Scientist: What surface does this 69-residue minibinder cover on its target, a DUF4157 domain-containing protein from Pseudomonadota?

Target: MVDSAIIAHLFSVAAALSGYPAIAEPDRPLLRLLTPAALVEEVCPDAPSDCEKLVALYDRERHQVLISSDLDLQDAADNSFLVHEFVHVLEARQKGAAYQEDCVATLRSEREAYRVQNLYLGREGRQERHGGMLAHRVCSADQPGGSGTMKLEMAPAGPRDEQALEAFMQDLNRRDASPARRR

Starting binder: DDPSVVRFVVKNNSGEPFDASYDSRSGEIRVRKKGISLVVPVPADPSARSVERAIKRLNRILLRLELLQ

In silico complex, binder last:
Amino acid sequence: MVDSAIIAHLFSVAAALSGYPAIAEPDRPLLRLLTPAALVEEVCPDAPSDCEKLVALYDRERHQVLISSDLDLQDAADNSFLVHEFVHVLEARQKGAAYQEDCVATLRSEREAYRVQNLYLGREGRQERHGGMLAHRVCSADQPGGSGTMKLEMAPAGPRDEQALEAFMQDLNRRDASPARRR
Amino acid sequence: DDPSVVRFVVKNNSGEPFDASYDSRSGEIRVRKKGISLVVPVPADPSARSVERAIKRLNRILLRLELLQ
């Protein structure tokens, strides 16, 4: 269990610096403290070295923030990672389905979160800055901007999957055509 | 080979492939790209949008990890 006063403060900071509306306590995500090993297992089970620098992450689908138990909540540098994720929480609430819907929206979202994180660090008198590689990241032509335009083409991985995939695709199409079974 | 698992390749707009699978026992979709593999729970009545959401989530996670390097 993390200190609720620090969490409330960091959400207030994220709202003030981002300009997104503040969020009332009942609407905040569940905060899950995980050891570094558990965090890696949850996010990168097949490529653990890719997650070695990951210390916090907002899981929008479960409305949870995963937090490394190694973070020291008395240290502004460590708290800046929570400020970053809390910007995403506020953004997701504000934007709904438009939140990080494509590559351009995702890059803009990360630029905003890093901007707020770095403003917080500056206000705390810290020298650390994050997100420098973001300045050079662009979206490729295969991830164009615009809402809901990802085109998905599905093919069986091998001959044994042909009939099963066709049945799966037909089932998906029936469910999309029938309002009575939606969830 | 598990008969409850359907394996397929999903291609984005440029034709770049993602490996994916659906496990009918768990109702879970797993997608993988660049060695990162995510498990996405599928609602009780999955849809084409469930697959789309899984791909979008994977791409968001991949970008976050890239920015940490």
């Amino acid at each position: 269990m993390v200190d609720s006063a620090i969490i409330a403060h960091l959400f207030s900071v994220a709202a003030a610096l981002s300009g997104y509306p503040a969020i009332a306590e009942p609407d905040r995500p569940l905060l899950r403290l995980l050891t570094p090993a558990a965090l890696v297992e949850e996010v990168c089970p097949d490529a653990p070295s890719d997650c070695e620098k990951l210390v916090a992450l907002y899981d929008r689908e479960r409305h949870q923030v995963l937090i490394s138990s190694d973070l020291d909540l008395q240290d502004a540098a460590d708290n800046s990672f929570l400020v970053h994720e809390f910007v995403h929480v506020l953004e997701a609430r504000q934007k709904g389905a438009a939140y990080q819907e494509d590559c351009v929206a995702t890059l803009r979202s990360e630029r905003e979160a890093y901007r707020v994180q770095n403003l917080y660090l500056g206000r705390e008198g810290r020298q650390e800055r994050h997100g420098g590689m973001l300045a050079h990241r662009v979206c490729s032509a295969d991830q164009p901007g615009g809402s809901g335009t990802m085109k998905l083409e599905m093919a069986p991985a091998g001959p044994r999957d042909e009939q099963a995939l066709e049945a799966f695709m037909q089932d998906l199409n029936r469910r999309d055509a029938s309002p009575a079974r939606r969830r | 080979d598990d008969p409850s698992v359907v394996r397929f390749v999903v291609k984005n707009n440029s034709g770049e492939p993602f490996d994916a699978s659906y496990d009918s026992r768990s109702g879970e979709i797993r997608v993988r790209k660049k060695g990162i593999s995510l498990v996405v729970p599928v609602p009780a009545d999955p849809s084409a949008r469930s697959v789309e959401r899984a791909i979008k989530r994977l791409n968001r996670i991949l970008l976050r990890l890239e920015l940490l390097q």

Colleague: The binder's first strand pairs with the target strand around E153 to A155, beside a helix bearing L165 and F168. The binder's helix lies across a mixed surface, including the target's hydrophobic L57 and acidic E61, E85 and E110. Nothing here is measured; structures and binding effects alike are model predictions.

Scientist: Does L63I tend to improve or spoil binding?

Colleague: It tends to improve predicted binding, and this candidate becomes the working design. Leucine on the binder's helix touches target T106, L107 and R137, whereas isoleucine sits against C103 and T106. Branching nearer the backbone may suit that patch while keeping it covered by a hydrophobic side chain.

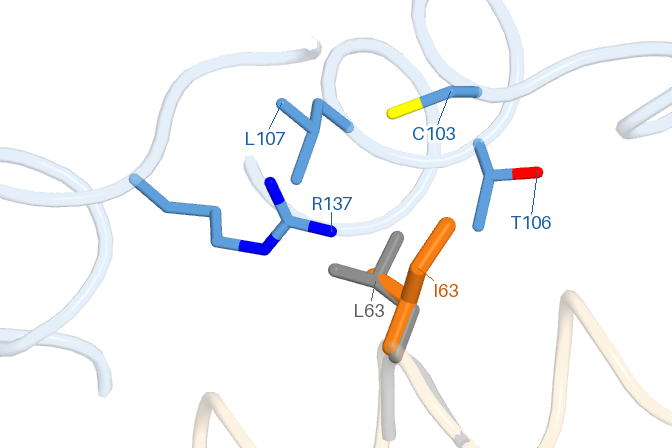
L63I beside target C103, T106, L107 and R137, with the old side chain gray, the new one orange and target residues blue. Here and below, any dashes link polar atoms that lie close in one sampled model; the text follows the consensus of the predictions, so the two can differ.

Scientist: Should the combination of F8W, V9K and N12T be avoided?

Colleague: Not necessarily; it's about neutral in the model, so the working design stays. All three lie on the binder's first strand. Tryptophan keeps target M154 and L165 and adds F168, lysine preserves the backbone hydrogen bond to A155, and threonine touches D142 as well as M150. Losses elsewhere, including binder K56 against target M150, may offset the gains.

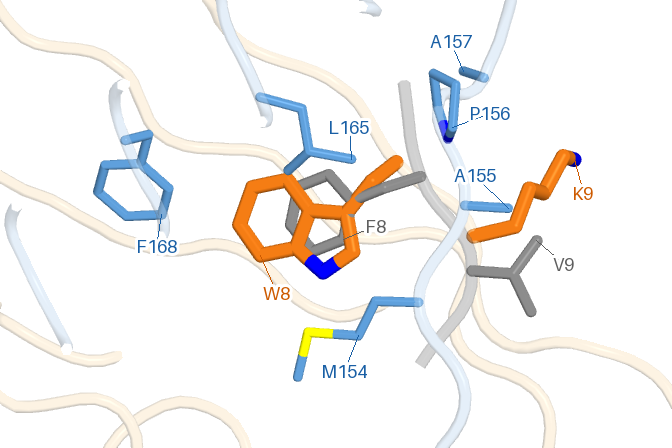
F8W and V9K with target M154 to A157, L165 and F168.

Scientist: Is F8W alone bad news for binding?

Colleague: No, the prediction is neutral news, and the candidate is set aside. The larger ring again reaches target F168 alongside M154 and L165. This hydrophobic patch seems to accept either aromatic residue, with no clear reward for the extra contact.

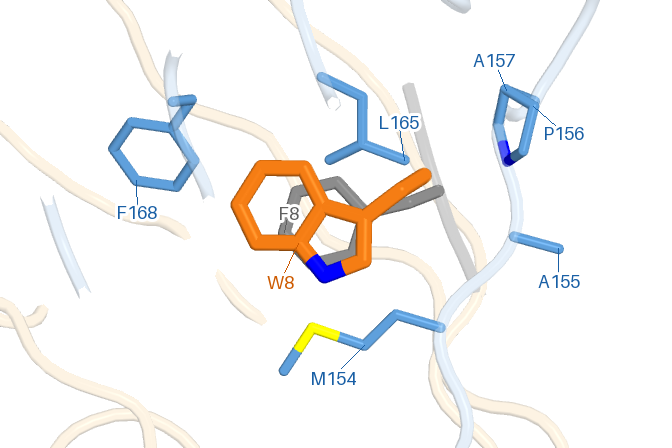
F8W among target M154, P156, L165 and F168.

Scientist: Do V9I, K56A and E66L together improve or spoil binding?

Colleague: They spoil it badly in the prediction, leaving no reliable bound arrangement. In the working design, V9 bonds to the backbone of target A155, while on the helix K56 rests against target M150 and E66 forms a salt bridge with R137. Losing those helix contacts could matter, but no single edit can be blamed.

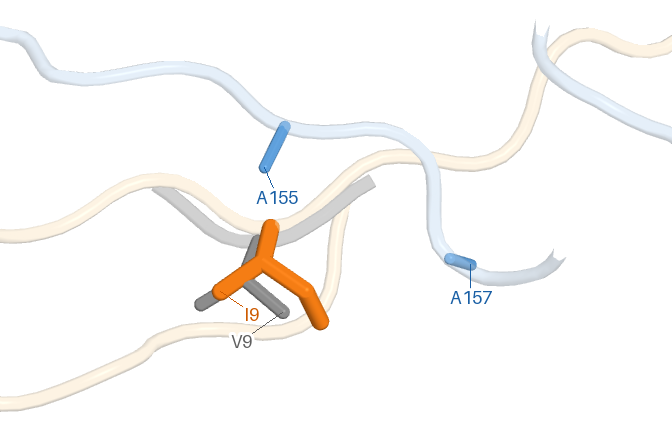
V9I near target A155 and A157.

Scientist: Should V9E with N59F and I63L be avoided?

Colleague: Yes, predicted binding drops. Glutamate keeps the backbone bond to target A155, phenylalanine on the helix makes fuller contact with M150, and leucine retains C103 and T106. Elsewhere, binder R64 loses its hydrogen bond to target A56, and binder E66 its bridge to R137. Undoing L63I may contribute, though the edits aren't separated.

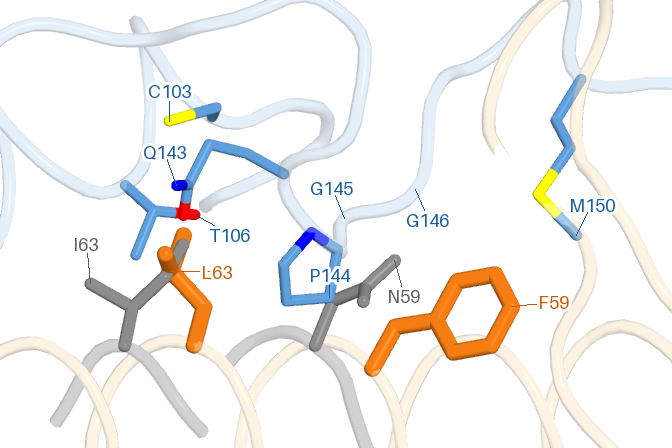
I63L and N59F with target C103, T106, P144 and M150.

Scientist: Is combining F8W, S37K and S47N bad news?

Colleague: No, good news: modelled binding rises, and all three enter the working design. Tryptophan adds target F168 again. In the binder's loops, S37 had a hydrogen bond to target D46 and S47 leaned on D176, but their replacements only graze the target. Since F8W alone is neutral, the loop edits may matter, perhaps through lysine's positive charge near D46.

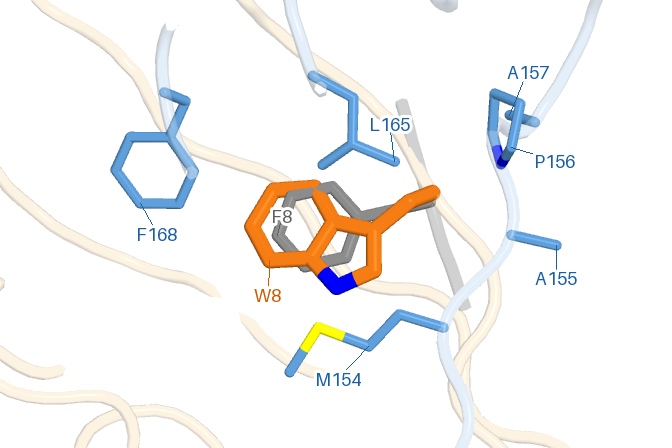
F8W beside target M154 to A157, L165 and F168.

Scientist: Does the reversal K37S tend to improve or spoil binding?

Colleague: It tends to spoil computed binding, so lysine stays. Neither residue does more than brush target D46, but with serine, binder L38 loses target C44 and binder V39 loses D46. This isolates a benefit from K37, whose attraction to the acidic target loop may help hold its neighbours there.

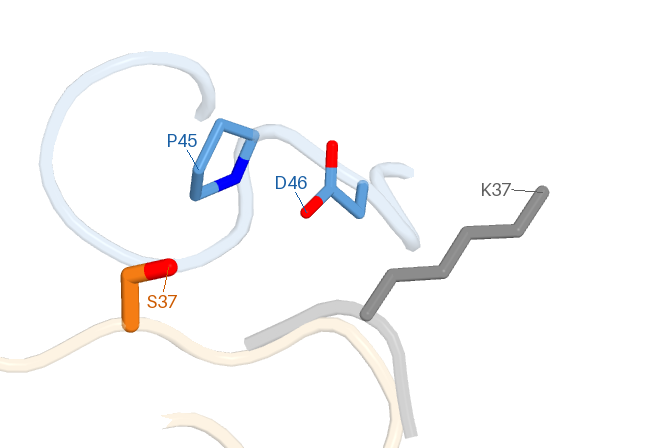
K37S near target P45 and D46, with the old binder laid onto the new pose.

Scientist: Should V9P be avoided?

Colleague: Yes, expected binding drops sharply, and the model can't place the binder with confidence. Valine pairs with target A155 through its backbone. Proline lacks an amide hydrogen and restricts backbone shape, so it probably disrupts the pairing of the strands.

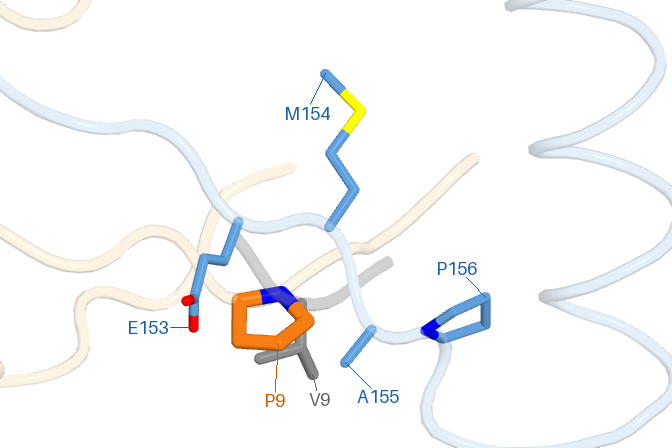
V9P opposite target E153 to P156.

Scientist: Are V39S and P41A bad news for binding?

Colleague: No, predicted binding rises, and both are carried forward. Valine in the binder's loop simply rests against target D46, while serine hydrogen-bonds to it through both backbone and side chain. Binder R32 also gains a salt bridge to D46. On a short binder strand, position 41 trades a faint contact with target E42 for one with R62. Polar partners plausibly suit the aspartate better, though either edit could be responsible.

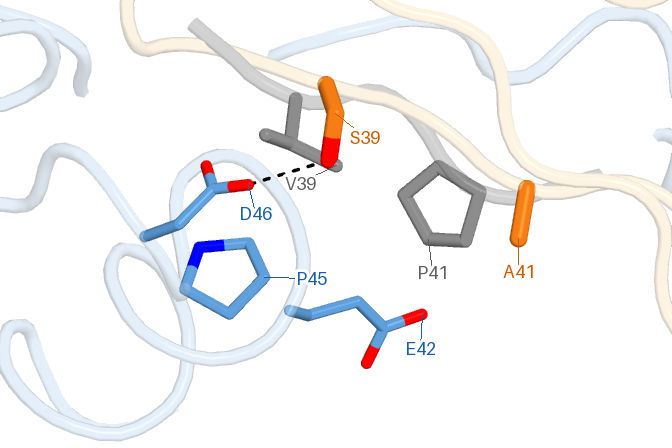
V39S and P41A with target E42, P45 and D46.

Scientist: Does V9K by itself improve or spoil binding?

Colleague: It's predicted to improve it, and joins the working design. The backbone bond to target A155 is unchanged, so local contacts don't explain the gain. Farther away, binder R57 recovers a salt bridge with target E61. The earlier neutral candidate also carried V9K, so its value may depend on the accompanying residues.

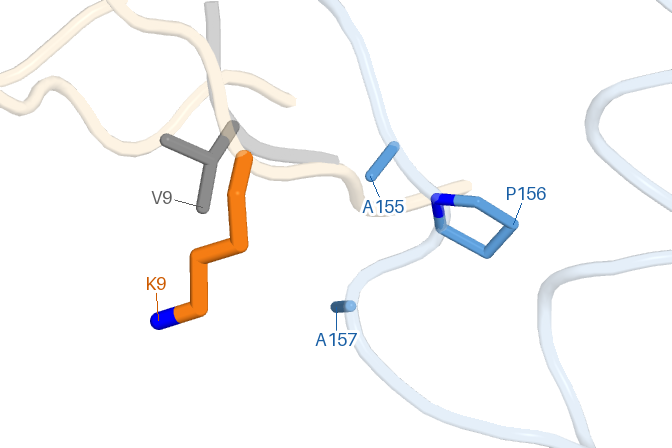
V9K beside target A155, P156 and A157.

Scientist: Should R53K be avoided?

Colleague: Not necessarily; it's neutral in the prediction, and isn't kept. Arginine on the binder's helix only skims target E61, and lysine has no consistent contact. Exchanging positive residues this far out seems to matter little.

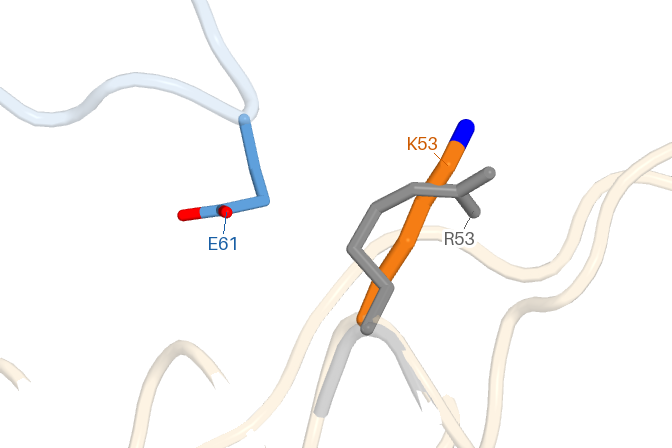
R53K near target E61.

Scientist: Are W8A, D45H and L65Y together bad news?

Colleague: Yes, modelled binding suffers greatly, with no dependable complex to inspect. Beforehand, W8 nestles among target M154, P156, L165 and F168, loop residue D45 grazes target L172, and helix residue L65 meets target D50 and C51. Alanine would strip away the aromatic contact and tyrosine might crowd its site, but their shares are unknown.

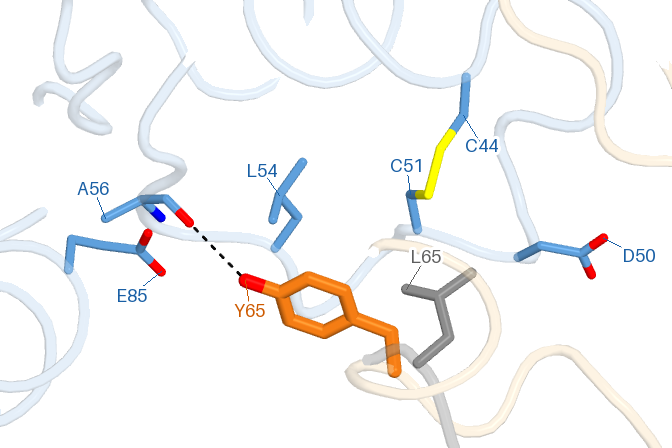
L65Y among target C44, D50, C51, L54, A56 and E85.

Scientist: Does N47Y tend to improve or spoil binding?

Colleague: It tends to spoil it in the model. Asparagine in this binder loop has no lasting target contact, whereas tyrosine lies against target L172 and D176. The added contacts don't explain the decline, although covering an aspartate with a bulky ring could cost it favorable contact with water.

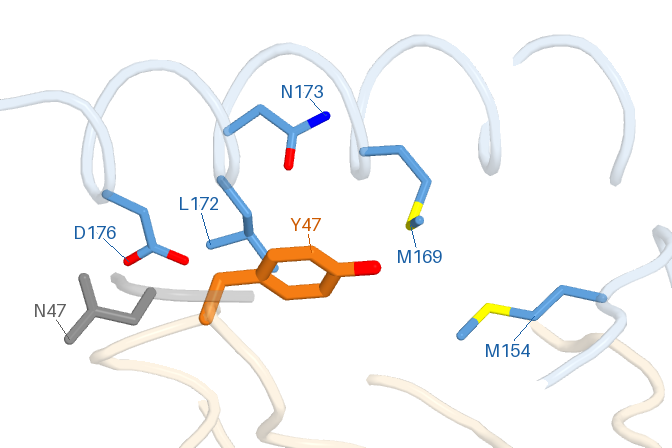
N47Y near target M169, L172, N173 and D176, with the old binder laid onto the new pose.

Scientist: Should R64E be avoided?

Colleague: Yes, predicted binding falls steeply, and no convincing bound structure emerges. From the binder's helix, arginine bridges target E85 and E110, hydrogen-bonds to the backbone of A56 and lies along L57. Glutamate would put a negative charge beside two acids, probably replacing attraction with repulsion.

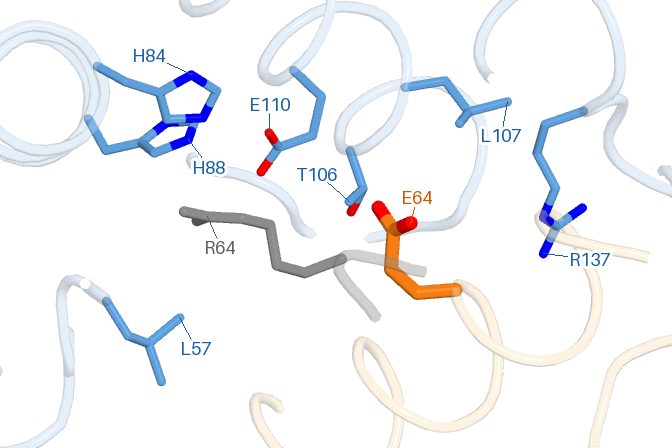
R64E among target L57, H84, H88 and E110, with the variant laid onto the earlier design's pose.

Scientist: Is E28R bad news for binding?

Colleague: Yes, computed binding suffers. Glutamate on the binder's third strand forms a salt bridge with target R62, while arginine finds no steady partner. Binder residues 41 to 43 also lose contacts with target E61 and R62, suggesting that the charge pair supports this whole edge.

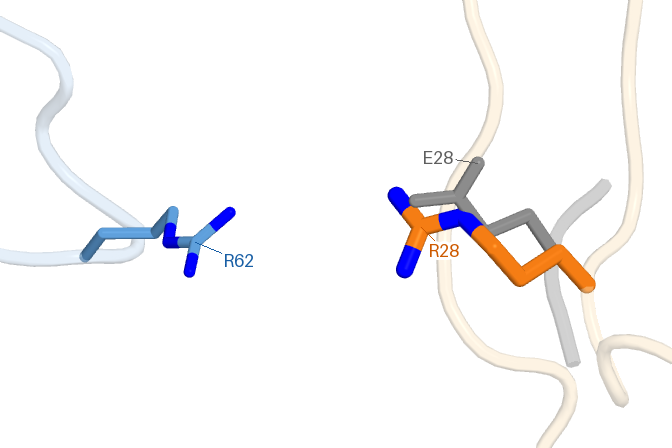
E28R beside target R62.

Scientist: Do Y22F and R53K together improve or spoil binding?

Colleague: They seem to do neither in the prediction, so the working design stands. Either ring on the binder's second strand meets target F168, suggesting that the hydroxyl is dispensable. Binder position 53 still just brushes target E61.

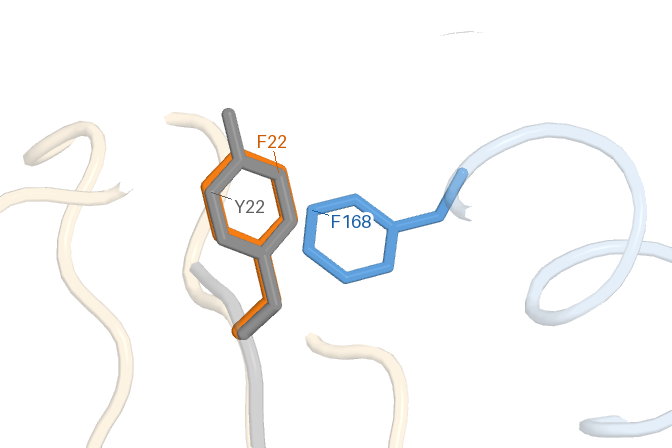
Y22F against target F168.

Scientist: Should Y22F with R49K and R53K be avoided?

Colleague: Not necessarily; expected binding is about the same, and the edits aren't adopted. The ring still meets target F168, and binder K53 grazes target E61. Helix position 49 gives up only a glancing contact with target T149 and keeps its charge, which may explain the tolerance.

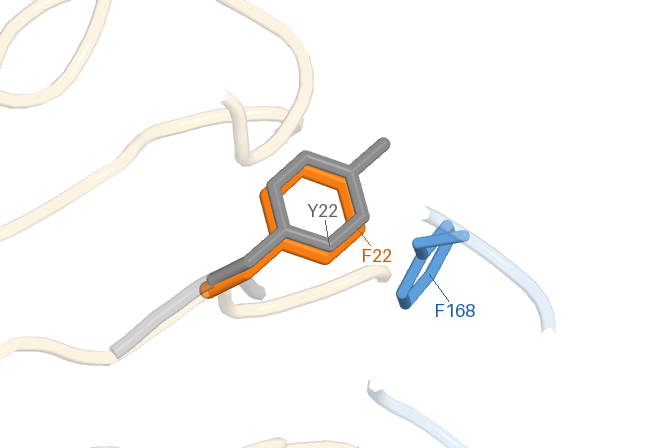
Y22F with target F168.

Scientist: Which design is best overall?

Colleague: The one carrying F8W, V9K, S37K, V39S, P41A, S47N and L63I. It is predicted to bind far better than the start, with a confidently modelled interface.

Final binder: DDPSVVRWKVKNNSGEPFDASYDSRSGEIRVRKKGIKLSVAVPADPNARSVERAIKRLNRILIRLELLQ

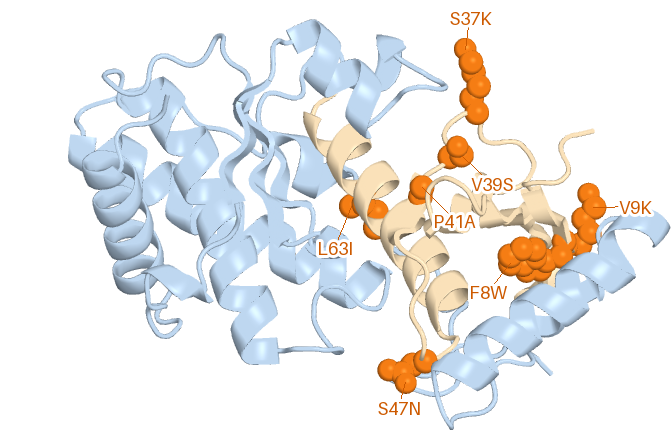
The whole final complex, with the target pale blue, the binder pale orange and side chains that differ from the start as orange spheres.

Scientist: What does this target want from a binder?

Colleague: The predictions favor a strand whose backbone at positions 7, 9, 11 and 13 pairs with target A157, A155, E153 and K151, with lysine suiting position 9. Aromatic residues at binder positions 8 and 22 cover the hydrophobic patch around target F168.

On the binder's helix, they favor isoleucine at 63 against target C103 and T106, and arginine at 64 for target E85 and E110. Binder R57 and R60 pair with target E61, binder E66 with R137, and binder L67 supplies hydrophobic contact with target Y114, M133 and L134. At the edges, they favor an acid at binder position 28 for target R62, and binder K37 and S39 near target D46, though S39 is only assessed together with A41.

They argue against proline at 9, charge reversal at 28 or 64, tyrosine at 47 and, less certainly, removing the ring at 8 or the acid at 66. Conservative swaps at 22, 49 and 53 change little, and added contact alone is no guarantee of better predicted binding.